# Designing a minibinder against toluene monooxygenase

A methionine lies at the heart of this site, on a β-strand whose backbone is open to pairing. The target is toluene monooxygenase from Alphaproteobacteria, possibly just one domain of it, and the binder has 91 residues.

Target: MDSFPLVINFQGDYGMKVMMVDPDTTTIGEVARIAHDELVGVVVKPLPPGTRLVVRRHTDGQPLDDGKTVAAAGLVFLEAVDIVHG

Starting binder: GLSFYLNGKVDVEIFRSFARKVFEIYNKAKSIEEFTEDLIEAIKEFRDKVLAARKSPDPINERLPVSVSSEELGSHDLEFRITDDDVKLVN

Folding the sequences together gives this model.
């Protein structure tokens, strides 16, 4: 159930958003893709197939593993992450 | 659910503080009218923090799209216009 809010700082194309996810099933890679897809047609062009997005914990810049769920990555309520093109 | 975004650069901690307030409003509001009214006041507080933190004299003229849905509120796509002097719903 999508009940867990994250703050997304989308670098490169500039935007800040809040999105709600299911922390037990939504992966870090999915966060990046969903956030990008919601901004396509507003501030960004559609992703070419195979485009990589890197998610970093905002407080320390640590890259997060795309395959981990939000909970497994240790993100907390309303934690900020930075999304950049890798 | 609840989703909103702001185009442009704002201090992350100011944005997080605003996001926390919006989430609290979302969880407490019993109607879309209550949500909208409380959200306008939260946006004004956010604007004031942004103005206090910036160095530029340029006026604020921004749009804030907000998507909200729940059993109590229904589903709505709202847009607010934020200026130095006012915050108002534009759709």
């Amino acid at each position: 159930m999508d009940s867990f809010p994250l703050v997304i700082n989308f670098q490169g194309d500039y935007g800040m958003k809040v999105m709600m996810v299911d922390p037990d099933t939504t992966t870090i890679g999915e966060v990046a893709r969903i956030a990008h897809d919601e901004l396509v047609g507003v501030v960004v062009k559609p992703l070419p197939p195979g485009t990589r997005l890197v998610v970093r914990r905002h407080t320390d810049g640590q890259p997060l593993d795309d395959g981990k769920t939000v909970a497994a990555a240790g993100l907390v309520f309303l934690e900020a992450v930075d999304i950049v093109h890798g | 659910g609840l989703s909103f975004y702001l185009n442009g650069k704002v201090d992350v901690e100011i944005f997080r503080s605003f996001a926390r307030k919006v989430f609290e409003i979302y969880n407490k509001a019993k109607s879309i009218e209550e949500f909208t009214e409380d959200l306008i006041e939260a946006i004004k507080e956010f604007r004031d923090k942004v103005l206090a933190a910036r160095k530029s004299p340029d006026p604020i003229n921004e749009r804030l799209p907000v998507s909200v849905s729940s059993e109590e509120l229904g589903s709505h796509d709202l847009e607010f216009r934020i200026t130095d002097d006012d915050v108002k719903l534009v759709n």

All structures and outcomes here are a model's predictions, unverified by experiment.

The binder's first strand pairs with target M16 and V18, while its first helix lies across the neighbouring surface. Each step mutates the template, meaning the best binder so far.

## 1. L2Q, R20H and F23V

In L2→Q/R20→H/F23→V, binder L2 grazes target V18 to M20, R20 rests on target L78, and F23 on target P5, M20 and F77. Seemingly, the variant's predicted affinity is lower than the template's. No reliable pose emerges. Valine may underfill this hydrophobic patch, although no mutation is isolated.

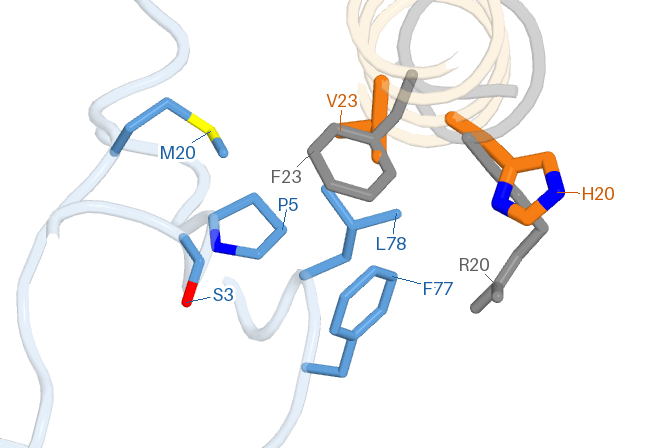
F23→V and R20→H near target P5, M20, F77 and L78, with old side chains gray, new ones orange and target residues blue. Dashes in these pictures mark polar contacts in a single prediction; the description keeps to bonds found in a majority of the models.

## 2. N7Q, V12L and R16A

Before N7→Q/V12→L/R16→A, binder N7 touches target V43, V12 meets target M16 and H58, and R16 contacts target V7 and hydrogen-bonds to the L78 backbone. With these mutations, the complex is predicted to form far less readily. Its geometry is uncertain, and losing the arginine's hydrogen bond is one possible cause.

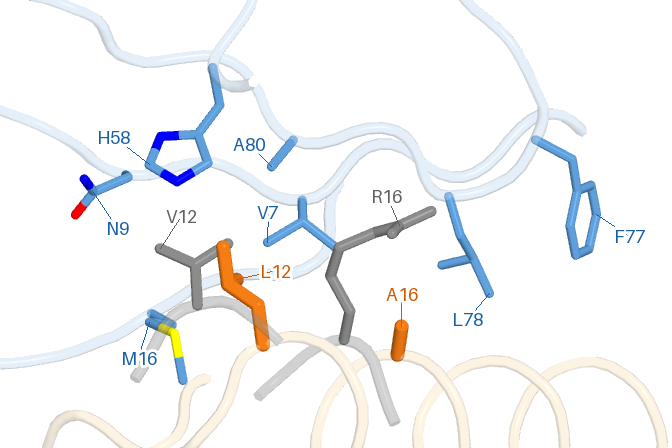
V12→L and R16→A near target V7, M16, H58 and L78.

## 3. Y5R and N7S

Y5→R/N7→S replaces a tyrosine lying on target K17, L39 and V42, and the asparagine on target V43. The short version: better predicted binding, so this becomes the template. Binder R5 forms a salt bridge with target D13 and lies along K17 and V43, while S7 hardly engages. Arginine plausibly suits a spot offering both an acid and nonpolar surface, though contacts shift elsewhere too.

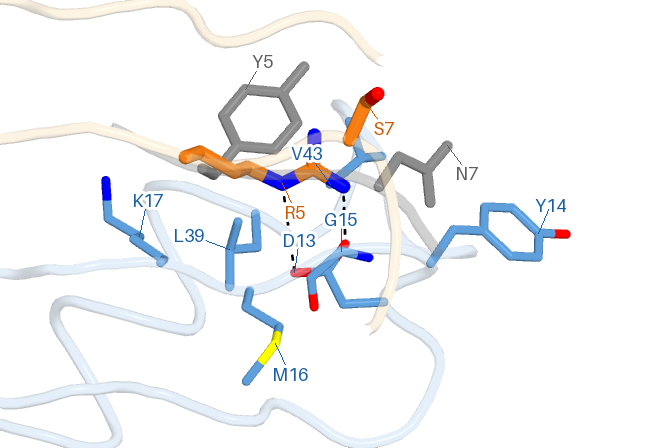
Y5→R and N7→S near target D13, K17, L39 and V43.

## 4. S3Q

S3→Q lengthens a strand residue that now only brushes target K17 and V18. Predicted affinity is essentially unaltered, and the template stays. Glutamine merely skims target V18 and M20, so its length apparently adds little.

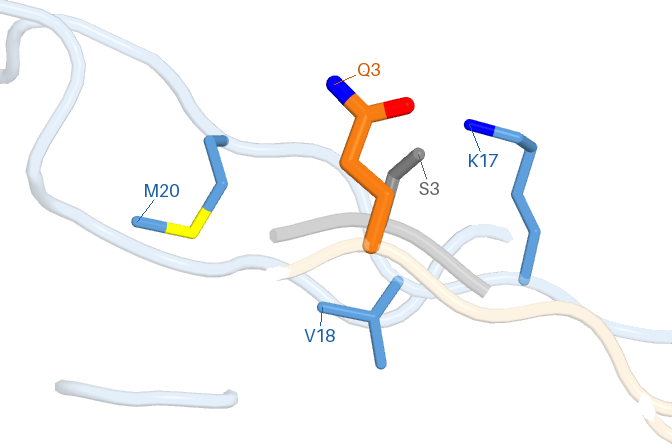
S3→Q near target K17, V18 and M20.

## 5. S3N, R5K and S7A

S3→N/R5→K/S7→A changes the arginine bridging to target D13 and two serines with marginal contacts. With this set included, the binder is expected to underperform the template. Lysine keeps the salt bridge but trades target V43 for L39, and the other two remain marginal. Charge alone may be insufficient, but the serine mutations could share the blame.

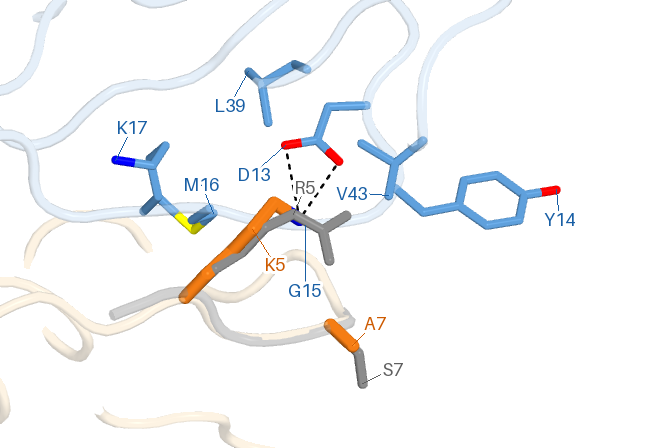
R5→K and S7→A near target D13, K17, L39 and V43.

## 6. L6Y and V12D

In L6→Y/V12→D, binder L6 pairs with the target M16 backbone and V12 rests on target H58. Modelled binding is about the same, so neither is kept. Tyrosine preserves the pairing, which uses only main-chain atoms. Aspartate hydrogen-bonds to target H58, perhaps an even trade for the packing.

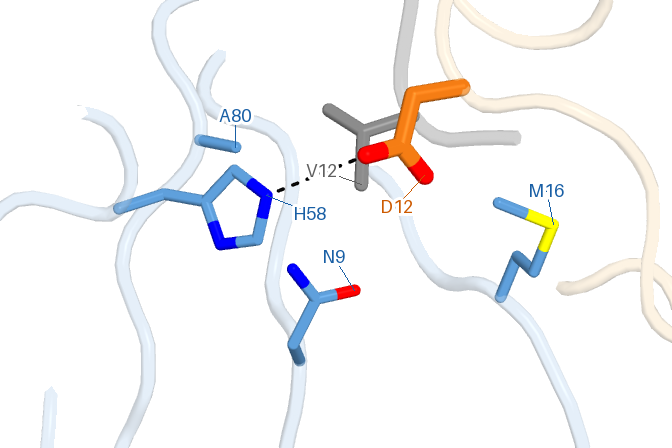
V12→D near target N9, M16 and H58.

## 7. S3T, G8R and E37D

S3→T/G8→R/E37→D alters the lightly engaged serine, a loop glycine skimming target Y14 to M16, and a second-helix glutamate without steady target contact. The variant's predicted affinity is far higher, and all three enter the template.

Binder T3 packs against target M20, R8 stays peripheral and D37 makes no lasting contact. Nearby, binder K9 shifts a hydrogen bond from the target's G15 backbone to that of F10. Threonine favors strands and adds a methyl group, which may help, but the credit cannot be divided.

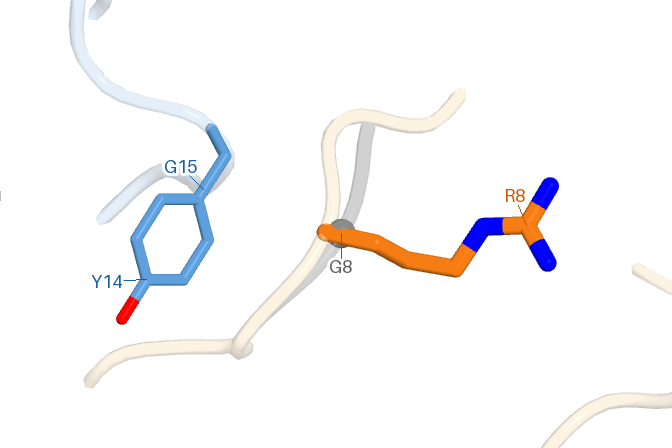
G8→R near target Y14 and G15.

## 8. P65N

P65→N replaces a second-strand proline that has no steady target contact. The complex is predicted to form more readily, and the mutation is kept. Asparagine makes no such contact either, so the interface offers no explanation. Restoring a backbone NH may steady the binder's own sheet.

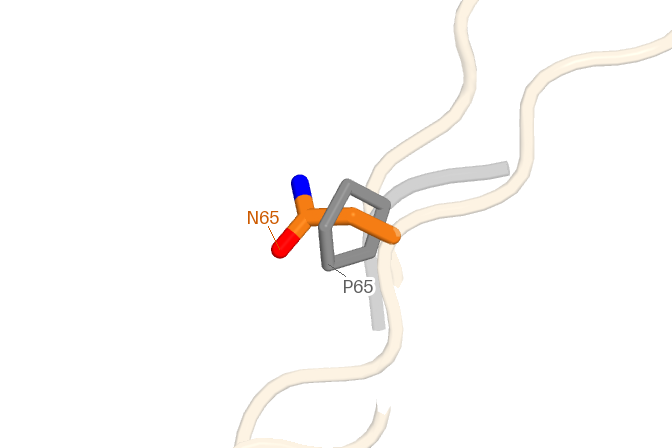
P65→N, with no target residue close enough to draw.

## 9. S7N, R8E and L73F

S7→N/R8→E/L73→F changes two loop residues skirting target Y14 and G15, plus a third-strand leucine off the interface. In short, binding likely changes little, and the template stands. Binder N7 now rests on target Y14, E8 remains peripheral and F73 stays clear. Charge at position 8 seems unimportant.

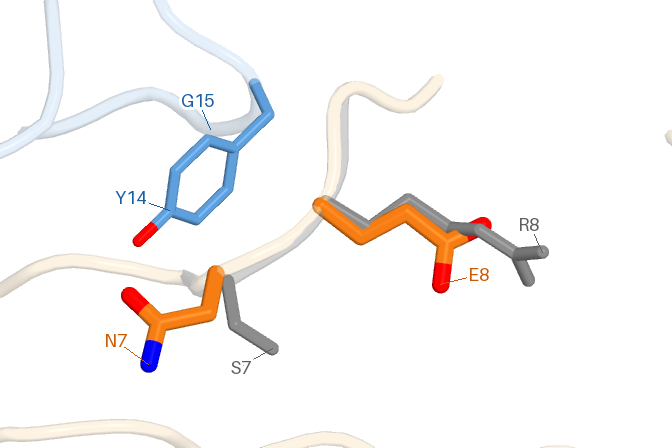
R8→E and S7→N near target Y14 and G15.

## 10. T3S, R5Y and T36I

T3→S/R5→Y/T36→I changes the residues on target M20 and D13, along with a noncontacting helix threonine. Predicted affinity is compromised. Serine loses target M20, and I36 stays off the interface. Tyrosine spreads over target G15 to K17, L39 and V43, but this broader packing apparently cannot offset the combined losses, which include the salt bridge.

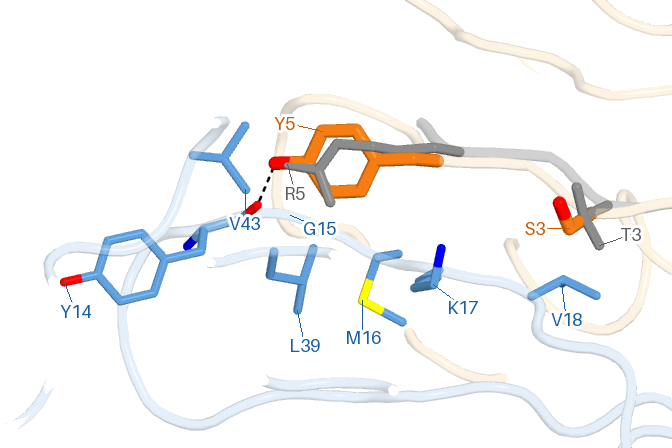
R5→Y and T3→S near target K17, V18, L39 and V43.

## 11. R5Q and F15R

R5→Q/F15→R replaces the bridging arginine and a helix phenylalanine covering target V7 and M16 to V18. A binder carrying both is expected to fall far behind the template. The model cannot place it confidently. Besides removing the bridging charge, the pair puts a charge against largely nonpolar surface, which is probably costly.

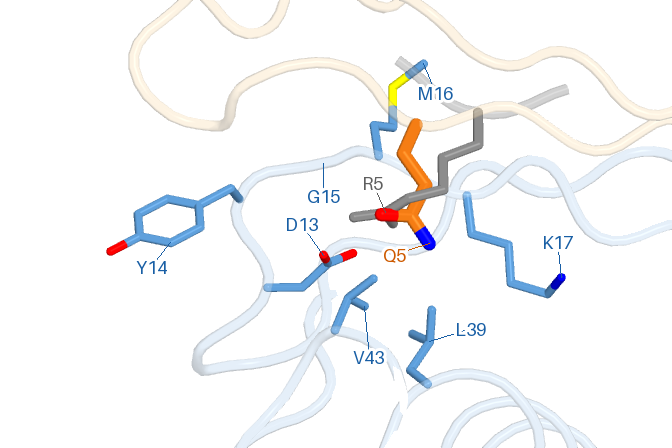
R5→Q near target D13, K17 and V43.

## 12. R5V, K9R and A19P

R5→V/K9→R/A19→P changes the same arginine, an alanine on target L78, and a lysine that hydrogen-bonds to target N9 and the backbone of F10, D13 and Y14. Predicted binding is much weaker, with no dependable pose. Valine cannot form the salt bridge, arginine may fit the lysine's niche poorly, and proline tends to disrupt helices.

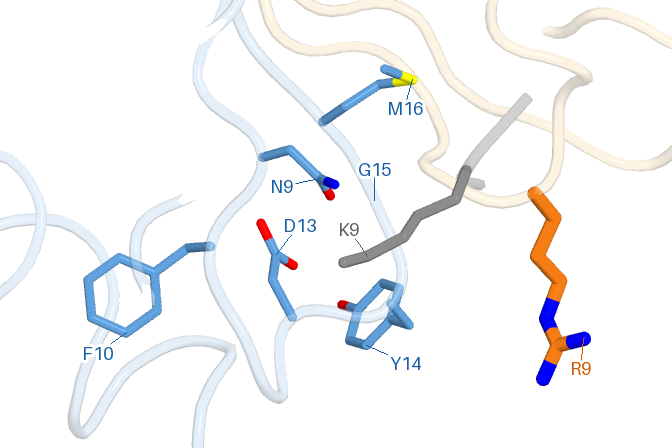
K9→R near target N9, F10, D13 and Y14, with the variant overlaid on the template's pose.

## 13. R5S, S7D and K9H

R5→S/S7→D/K9→H swaps the two basic residues engaging target D13 and its loop, and the marginal serine between them. The variant's computed affinity is far lower. Binder S5 touches only target K17, and D7 hardly engages. H9 keeps the hydrogen bond to target F10 but loses the others. Shorter side chains probably cannot sustain this polar network.

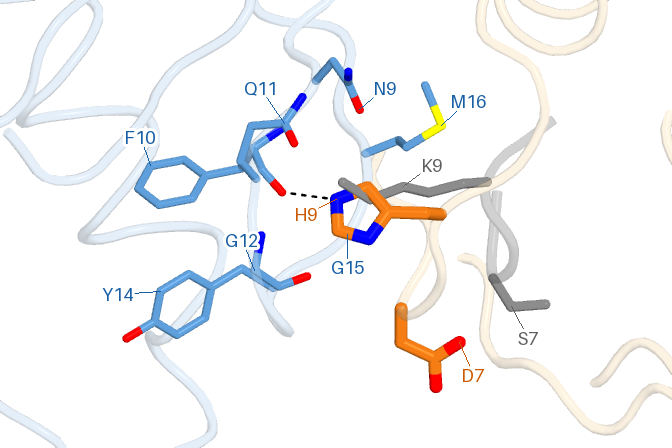
K9→H and S7→D near target N9, F10, Q11 and Y14.

## 14. R5Q

R5→Q alone replaces the arginine spanning target D13, K17 and V43. The complex is predicted to form less readily. Glutamine makes only glancing contacts, and binder K9 stops packing on target Y14. This isolates a contribution from arginine, probably its charge and reach together. The larger drop in step 11 also implicates F15→R.

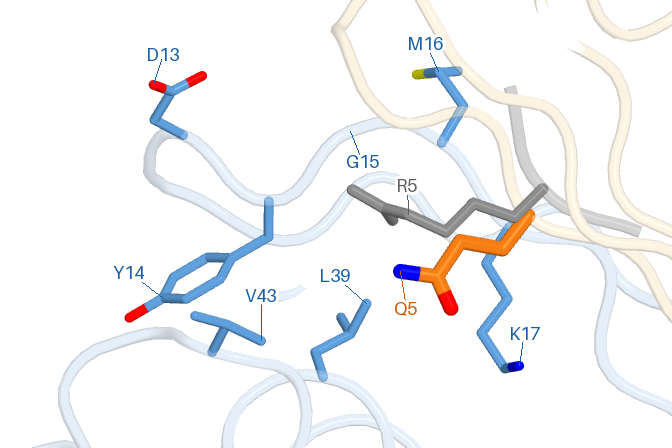
R5→Q near target D13, K17, L39 and V43.

## 15. R8N and K9E

R8→N/K9→E changes the peripheral arginine and the lysine bonded into the target loop. The upshot is much worse predicted binding. Binder N8 remains peripheral. E9 keeps the main-chain bond to target Y14 and touches M16, but loses the bonds to target N9, F10 and D13. A carboxylate cannot donate hydrogen bonds to carbonyls, and position 8 seemed tolerant in step 9, so K9→E is the likelier cause.

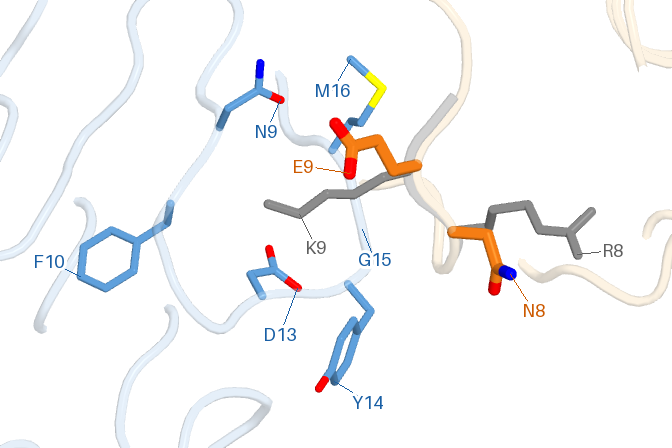
K9→E and R8→N near target N9, F10, D13 and Y14.

## 16. R5Y and S7N

R5→Y/S7→N replaces the arginine paired with target D13 and the serine beside target Y14. Modelled affinity is reduced. Tyrosine packs widely and hydrogen-bonds to target D13 and the G15 backbone, while asparagine hardly engages. Neutral hydrogen bonds seem an incomplete substitute for the salt bridge.

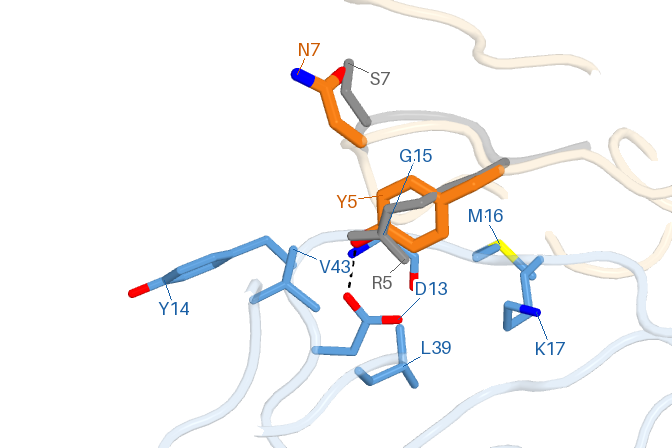
R5→Y and S7→N near target D13, G15, K17 and V43.

## What this target wants

The best design comes from step 8 and carries S3→T/Y5→R/N7→S/G8→R/E37→D/P65→N. It has a confidently modelled interface and is predicted to bind far better than the start.

Final binder: GLTFRLSRKVDVEIFRSFARKVFEIYNKAKSIEEFTDDLIEAIKEFRDKVLAARKSPDPINERLNVSVSSEELGSHDLEFRITDDDVKLVN

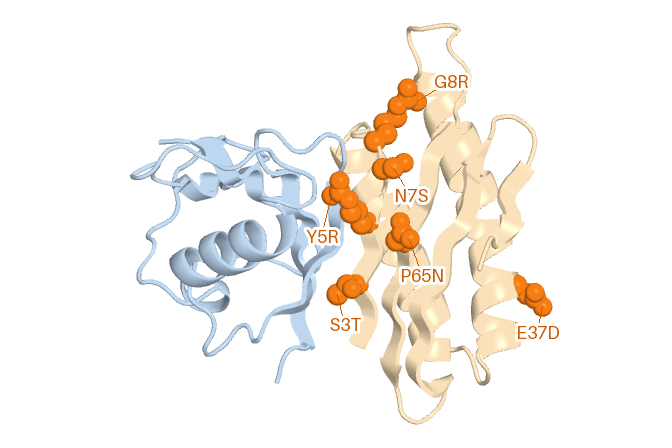
The final complex, with the target pale blue, the binder pale orange and side chains differing from the start as orange spheres.

The predictions favor a binder strand that pairs through positions 4 and 6 with target V18 and M16, with threonine at 3 against target M20. They favor arginine at 5, reaching both target D13 and V43, and lysine at 9, donating hydrogen bonds into the target loop.

On the binder helix, they favor keeping F15 and F23 on the target's hydrophobic surface, with R16 and A19 at target L78, although these were only changed in combinations. Binder positions 6, 7, 8 and 12 appear more forgiving, and away from the interface asparagine is preferred to proline at 65.

The changes to avoid, as far as the predictions go, are a neutral residue at binder position 5, an acid at 9, a charge at 15 and, more tentatively, proline at 19 or a small side chain at 23.